Side-chain swaps in a minibinder against peptide-methionine (R)-S-oxide reductase

A loop tryptophan was the most distinctive residue of the site on the target, a bacterial peptide-methionine (R)-S-oxide reductase. The binder was a three-helix miniprotein of 65 residues. All structures were predicted and all binding outcomes inferred from them; nothing was measured.

Target sequence: MNKTEKEWQKELSPEQFAICRKKGTERAFTGRYYDCKDTGTYLCSCCANELFSSETKYDSGSGWPSFWEPMEDAIKTESDNSIGMQRVEVLCKECGAHLGHVFEDGPQPTGLRYCINSVSLKLNKD

Starting binder: DDIETIMNKVVDMGQKLLMQYPKMDLEGFAEKLREFFKSQYGEKIPEKSLEKIEEFLEKEKKKNQ

The two are predicted to dock like this:
């Protein structure tokens, strides 16, 4: 996906742009999906790439949607040390949208918690 | 920094801590937030700002019981 930042700014809502392109974070407990139980596939809200299955979604208590595994080849990771803590940023592999962070306190089988902004997702319901 | 700017900093740090440590109890969360605010800005966290964050989290945790 080869859109410029200005092209994204025209296509996305101000909130989507701030989070997906400028690495913002939605307020905990305010997003569309943190307590969503619907089945389906969570797509990148910017480019519609398939990112997470609802089958890997779980309630982490964090106030954000949480998944224990992404779909194959759907995401990429980068290190992030923004508050003196080492975190791992999660991005959409196709368009580079900021999705959130991954942590090692997740459930089996992976032990991983992909903590994702609802604004970066669009649920394609079954 | 004015009051609104300080509150935004407290909220931003609080969200980062919540994302990092979603199972931490409120007492531990408050202690971590005091520590990180002082480390980042060199001054004591405004306790009224911290109280607002604590009240919000307490309310949200009760909803999800």
């Amino acid at each position: 996906m080869n859109k410029t930042e200005k092209e994204w700014q025209k296509e996305l809502s101000p909130e989507q742009f701030a989070i997906c392109r400028k690495k913002g974070t939605e307020r905990a407990f305010t997003g569309r999906y943190y307590d969503c139980k619907d089945t389906g596939t969570y797509l990148c809200s910017c480019c519609a790439n398939e990112l997470f299955s609802s089958e890997t979604k779980y309630d982490s208590g964090s106030g954000w949607p949480s998944f224990w595994e992404p779909m194959e080849d759907a995401i990429k990771t980068e290190s992030d040390n923004s508050i003196g803590m080492q975190r791992v940023e999660v991005l959409c592999k196709e368009c580079g949208a900021h999705l959130g962070h991954v942590f090692e306190d997740g459930p089996q089988p992976t032990g991983l918690r992909y903590c994702i902004n609802s604004v970066s997702l669009k649920l394609n319901k079954d | 920094d004015d009051i609104e700017t300080i509150m935004n900093k407290v909220v931003d740090m609080g969200q980062k801590l919540l994302m990092q440590y979603p199972k931490m109890d409120l007492e531990g969360f408050a202690e971590k937030l005091r520590e990180f605010f002082k480390s980042q800005y060199g001054e004591k966290i405004p306790e009224k700002s911290l109280e607002k964050i604590e009240e919000f989290l307490e309310k949200e945790k009760k909803k999800n019981q």

In the starting model, binder helix 1 made most of the contacts. Its Q15, L18 and M19 gathered around the tryptophan, target W64, while helix 2 met target M85 and helix 3 met target F29. Each round applied swaps to the baseline, meaning the best design up to that point.

Round 1. The predicted effect of M19K+P22V on affinity was strongly detrimental, and the baseline was kept. Binder M19 had nestled among target W64, F103 and C115, with its backbone hydrogen-bonded to target R113. Binder P22, in the following loop, had rested on target S62 and R113. The variant could not be placed reliably. A charge in a largely nonpolar pocket and a looser loop were both plausible causes.

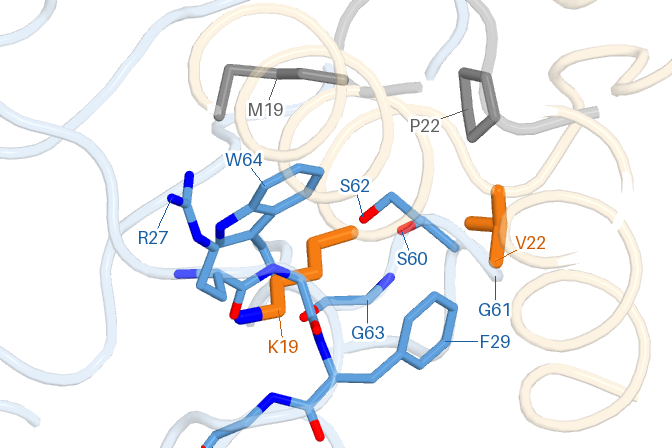
M19K+P22V laid onto the earlier design's pose near target F29, S62 and W64, with old side chains gray, new ones orange and target residues blue. These views use one predicted model apiece and draw its polar contacts as dashes; the description keeps to bonds found in a majority of the models.

Round 2. The affinity of K16L+L57K was estimated to be lower than that of the baseline. K16 in binder helix 1 had lain against target I83, whereas L57 in helix 3 had only grazed target F29. No dependable pose emerged, so contacts could not assign the loss to either swap.

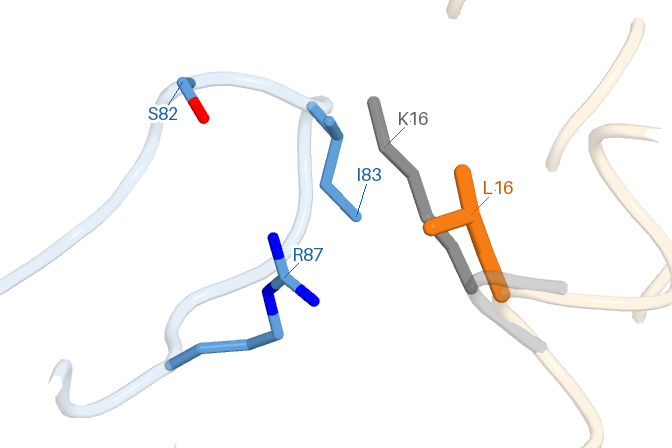
K16L beside target S82, I83 and R87.

Round 3. K16E+Q20A+F36I+Q40K gave a predicted gain in affinity and became the baseline. Binder E16 kept the contact with target I83 and added a hydrogen bond to target T25 and a salt bridge to target R87, suggesting that an acid suited this spot better than lysine. Binder A20 still touched target F103, and its backbone now bonded to target R113. In helix 2, I36 stayed on target M85 and K40 formed a new hydrogen bond to the backbone of target S82. Binder L17 also reached target M85, while binder F56 left target F29. No single swap could be credited.

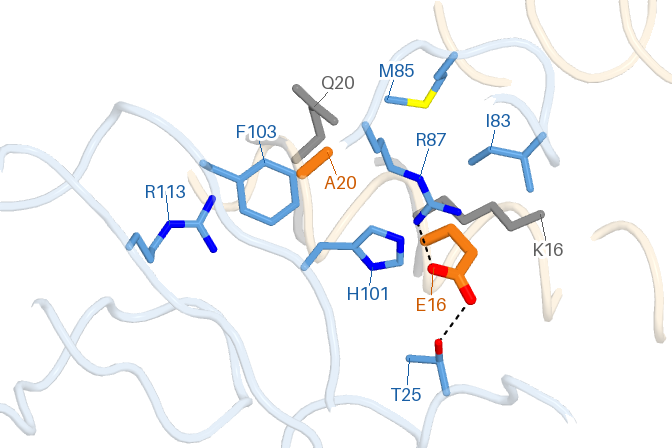
Q20A and K16E with target T25, I83, R87, F103 and R113.

Round 4. For Q15L+K40E, the computed change in binding was a decrease. Binder L15 still lay against target R27 but lacked the amide with which glutamine had bonded to the backbone of target A28. Binder E40 touched target I83 instead of bonding to the backbone of target S82. Both swaps removed a hydrogen-bond donor, which may explain the result, and neither was kept.

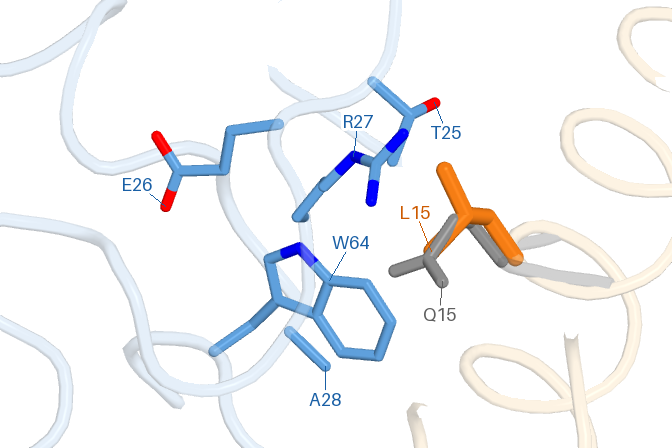
Q15L near target R27, A28 and W64.

Round 5. The modelled effect of M19L+A20H was severely detrimental to affinity. These helix 1 positions had both contacted target F103 and made backbone bonds to target R113, and the variant's placement was uncertain. Branched leucine may have fitted the pocket less well than flexible methionine, or histidine may have crowded its edge.

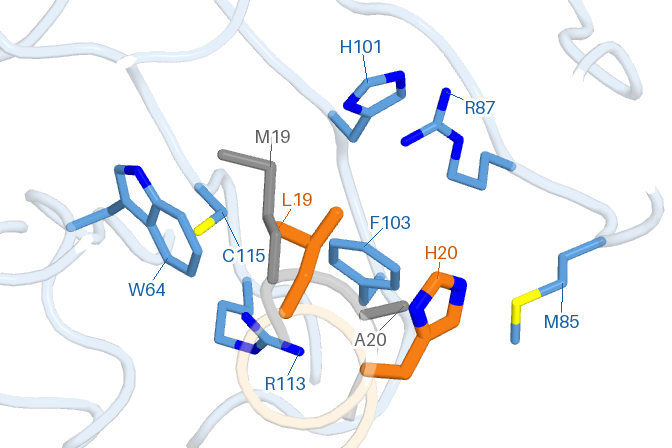
M19L+A20H among target W64, F103, R113 and C115.

Round 6. The affinity of E16L+A20F+P22V+K40Y was estimated to be far below that of the baseline. The swaps removed the binder side chains that had bonded to target T25, R87 and S82, put a bulky ring at the position facing target F103, and replaced the loop proline. With no trustworthy model of the complex, their effects could not be separated.

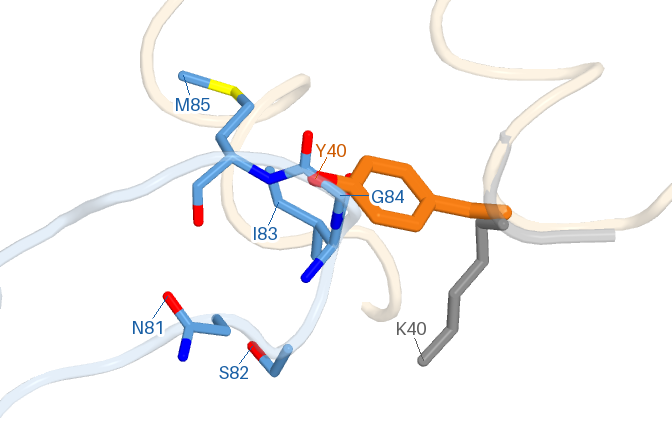
K40Y laid onto the earlier design's pose, beside target S82, I83 and M85.

Round 7. Q15W+M19W+I36F showed a computed loss in affinity. Binder W19 kept the methionine's partners, extended to target T25, G100, I116 and N117, and hydrogen-bonded to target H101. Binder F36 met target G84 as well as M85. However, binder W15 lost the bond to target A28, and binder E16, L17 and E60 no longer packed against target R87, M85 and F29, respectively. The larger rings may have made their contacts at the expense of the surrounding fit.

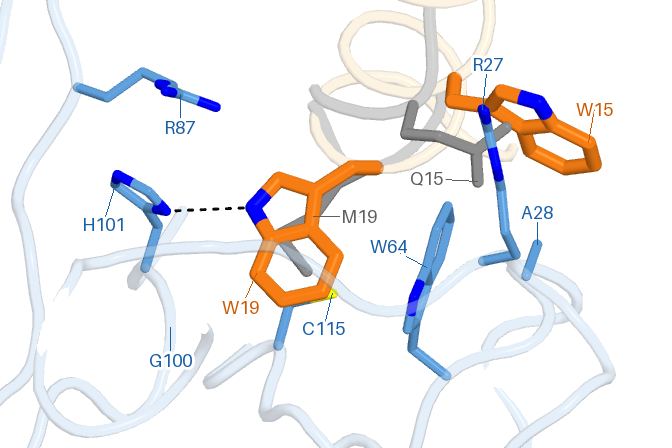
M19W and Q15W with target R27, A28, W64 and H101.

Round 8. For E60L, essentially no change in binding was predicted, and the baseline stood. Leucine at this helix 3 position lay against target F29, as glutamate had. Binder L17 lost its contact with target M85, which may have offset any benefit of a nonpolar partner for the ring.

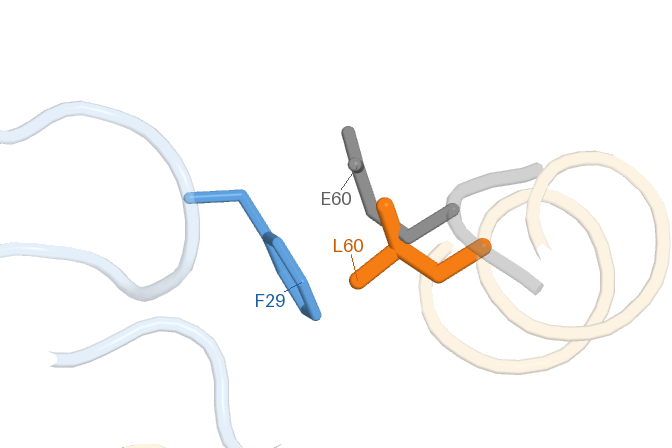
E60L beside target F29.

Round 9. The expected effect of L18M+M19F+K40R+N64D on affinity was strongly detrimental. In the baseline, binder L18 and M19 had both leaned on target W64, binder K40 had bonded to target S82, and binder N64 in helix 3 had touched target F29. The variant found no convincing pose. Reshaping two neighbours of the tryptophan at once was one possible cause.

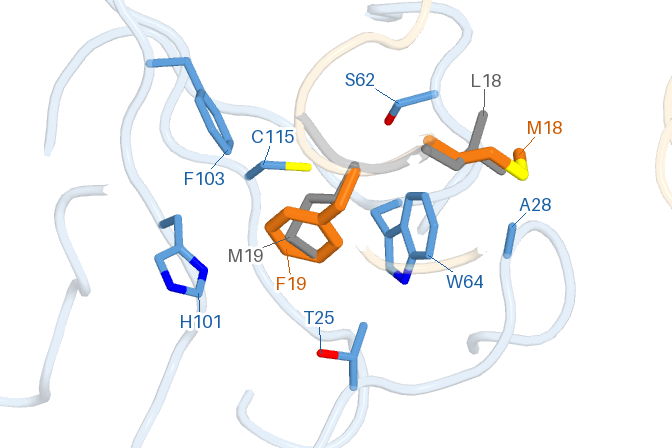
M19F and L18M near target W64, F103 and C115.

Round 10. The affinity of E60F was estimated to be close to that of the baseline, and the swap was not retained. Binder F60 contacted target F29 just as glutamate had, so pairing the aromatic rings brought no evident advantage.

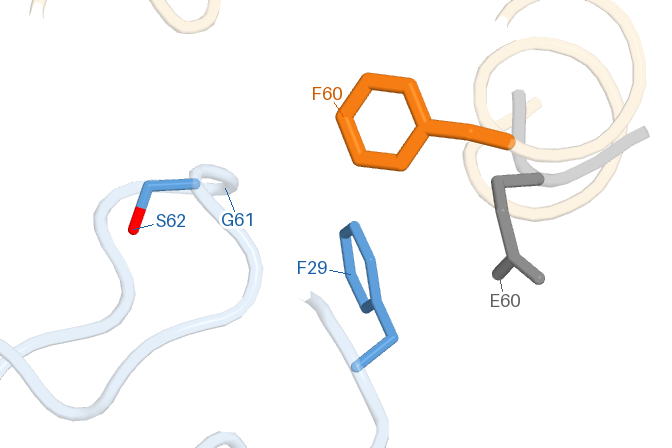
E60F with target F29, G61 and S62.

Round 11. M13L+F56E produced a modelled gain in affinity and was carried forward. In binder helix 1, L13 settled against target I83, which methionine had only brushed. In helix 3, F56 had been marginally in contact with target A28, and E56 had no stable partner. Closer aliphatic packing at position 13 was the more visible explanation, although the swaps were not tested apart.

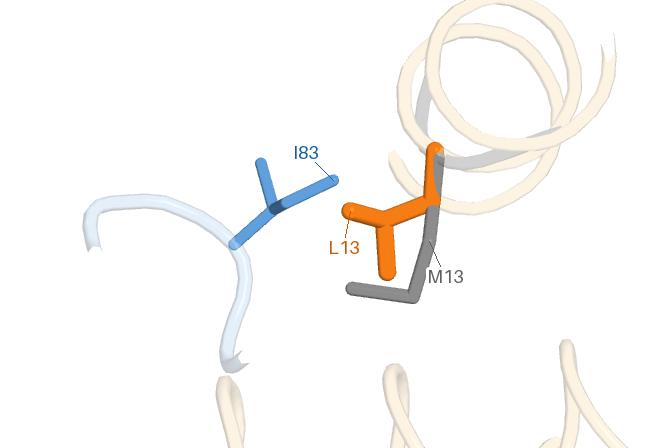
M13L beside target I83.

Round 12. For E60D, predicted binding was about unchanged, and glutamate was kept. Binder E60 by now only skimmed target F29, and the shorter aspartate made similarly faint contact with target A28 and F29. Neither acid appeared to contribute much.

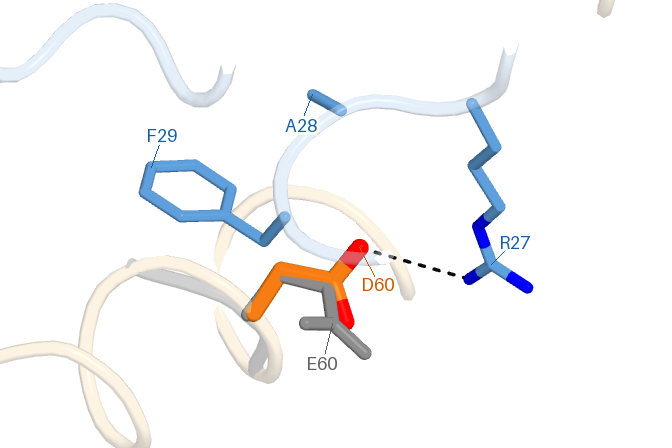
E60D near target R27, A28 and F29.

Round 13. The predicted effect of M19K alone on affinity was detrimental. Binder K19 retained the methionine's contacts and added hydrogen bonds to target T25 and H101, but its positive charge came close to target R87. Binder I36 also slipped off target M85. Repulsion and the cost of burying a charge probably outweighed the new bonds.

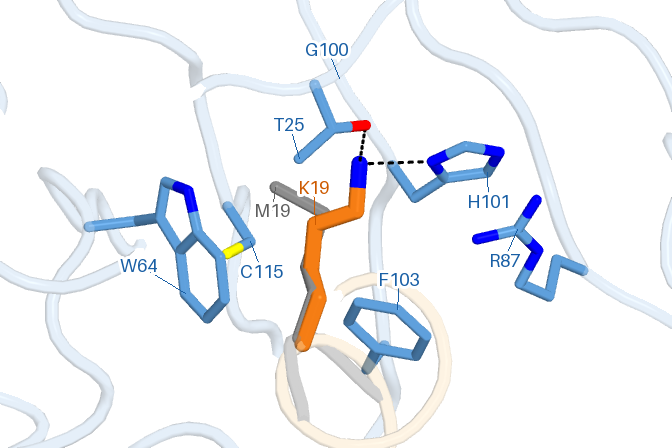
M19K among target T25, W64, R87, H101 and F103.

Round 14. The affinity of E16L was estimated to be much lower than that of the baseline. Binder L16 still touched target I83 but lost both the hydrogen bond to target T25 and the salt bridge to target R87. The bond from binder K40 to target S82 disappeared as well. This single swap indicated that the value of position 16 lay in its carboxylate, for which nonpolar contact was no substitute.

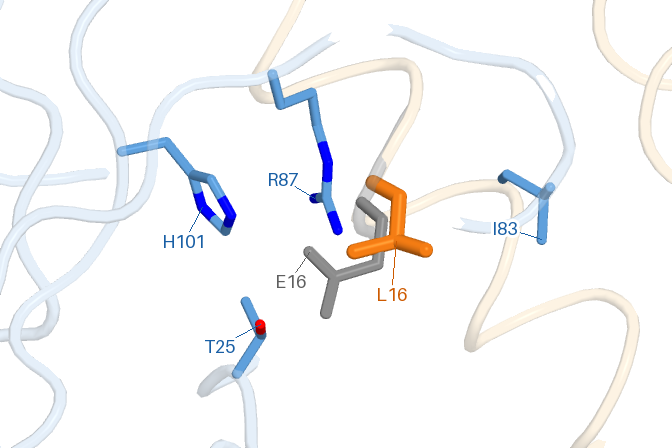
E16L with target T25, I83 and R87.

Round 15. E60L, applied to the current baseline, gave a computed gain in affinity and was adopted. Binder L60 packed against target F29, where glutamate had made only glancing contact. The same swap had been neutral in round 8, when glutamate still packed there and the variant lost a contact elsewhere. Its benefit therefore seemed to depend on the background left by M13L+F56E.

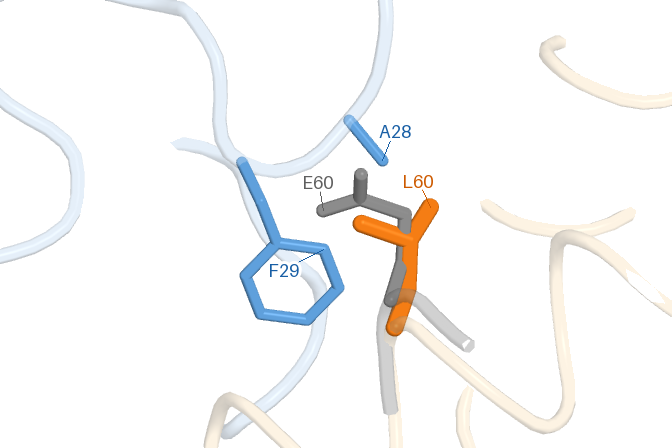
E60L beside target A28 and F29.

Round 16. For D2S, no appreciable change in binding was expected, and the baseline stood. Neither aspartate nor serine at this position near the binder's N terminus made lasting contact with the target.

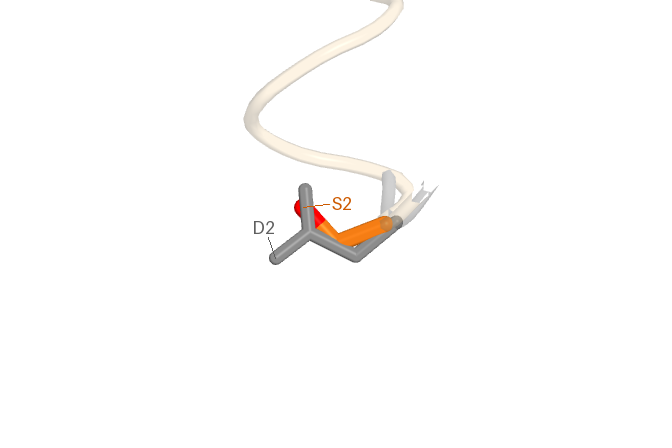
D2S, with no target residue close enough to be drawn.

Round 17. The modelled effect of I3P+S49T+E54M on affinity was beneficial, and all three swaps entered the baseline. Position 3 in binder helix 1 and positions 49 and 54 in helix 3 had no persistent target contact before or after. The contacts did not explain the gain, though an effect on the binder's own fold was possible.

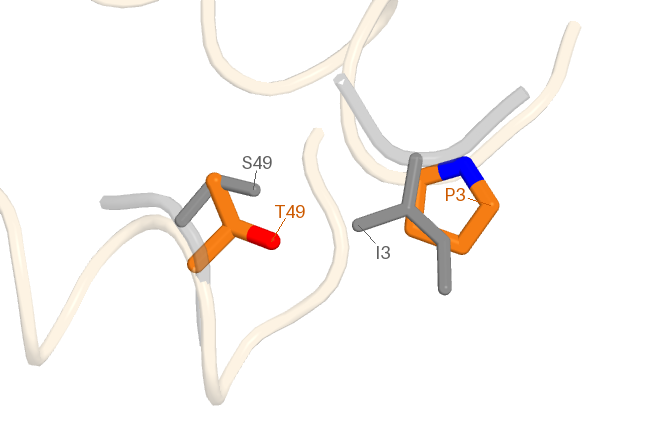
I3P and S49T, with no target residue near enough to be shown.

Round 18. The affinity of L13F+Y21F+N64F was estimated to be far lower than that of the baseline. Binder F13 and loop residue F21 kept their predecessors' contacts with target I83 and M85, and binder F64 reached target Y34 as well as F29. Binder K40 gained contact with target I83, but binder L60 came off target F29. Competition for that ring may have contributed, although these modest shifts hardly accounted for so large a drop.

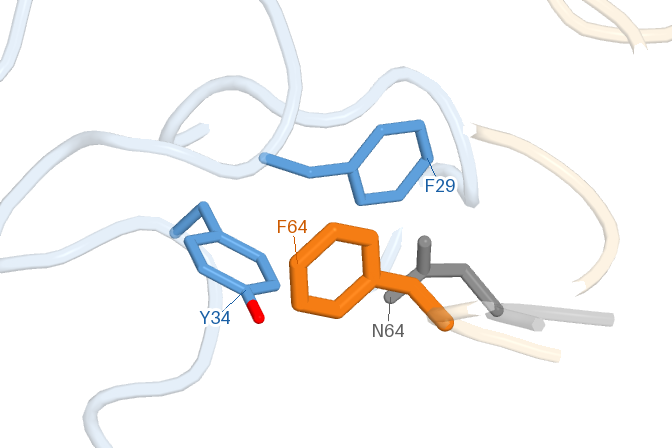
Binder swap N64F beside target F29 and Y34.

Round 19. L13Y+K23F+I36W+L60A showed a large predicted loss in affinity and was discarded. Binder Y13 spread over target I83 and M85, while binder Y21 lost its hold on that methionine. Binder A60 no longer reached target F29, loop residue F23 had no steady partner, and W36 in helix 2 only grazed target I83. A new hydrogen bond from binder N64 to target Y34 evidently did not compensate. Excess bulk at position 13 and lost packing at position 60 were both candidate causes.

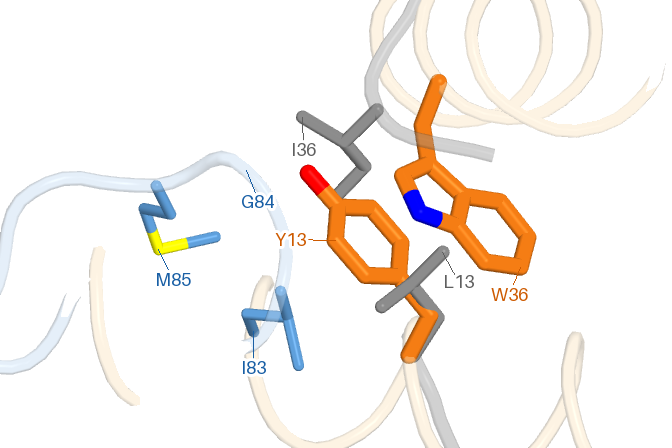
L13Y and I36W near target I83, G84 and M85.

The best design overall was the baseline set in round 17, which was predicted to bind far better than the start and had a confidently modelled interface. It carried I3P+M13L+K16E+Q20A+F36I+Q40K+S49T+E54M+F56E+E60L.

Final binder: DDPETIMNKVVDLGQELLMAYPKMDLEGFAEKLREIFKSKYGEKIPEKTLEKIMEELEKLKKKNQ

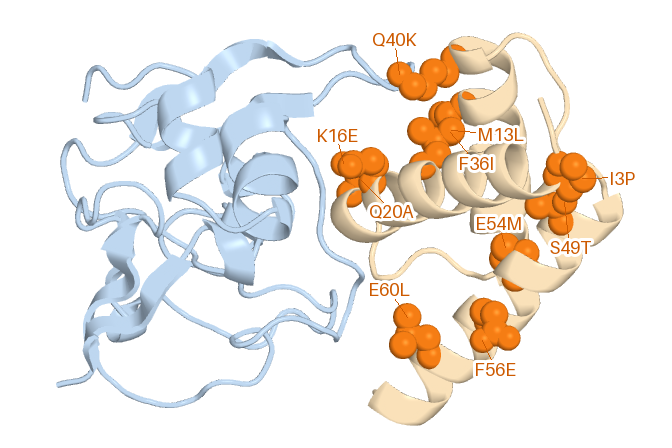
The whole final complex, with the target pale blue, the binder pale orange and side chains that differ from the start as orange spheres.

Taken together, the predictions favored an interface carried by binder helix 1 and the loop after it. Single swaps supported glutamate at position 16, paired with target T25 and R87, and uncharged, flexible methionine at position 19, among target W64, F103 and C115. Less direct evidence, from combined swaps, favored binder Q15 and K40 as hydrogen-bond donors to the target backbone at A28 and S82. It also favored leucines at binder positions 13 and 18 against target I83 and W64, a small alanine at 20 by target F103, and proline at 22 by target S62 and R113. At the edge of the site, binder L60 against target F29 helped only in the later background. Binder V11 and D12 on target R27, binder Y21 on target M85 and binder N64 on target F29 completed the modelled interface.

The predictions disfavored removing the acid at binder position 16 or placing a positive charge at 19, near target R87. Every variant that introduced several aromatic side chains also fared worse, even when it added contacts. This target appeared to reward matched charges and moderately sized nonpolar side chains over bulk.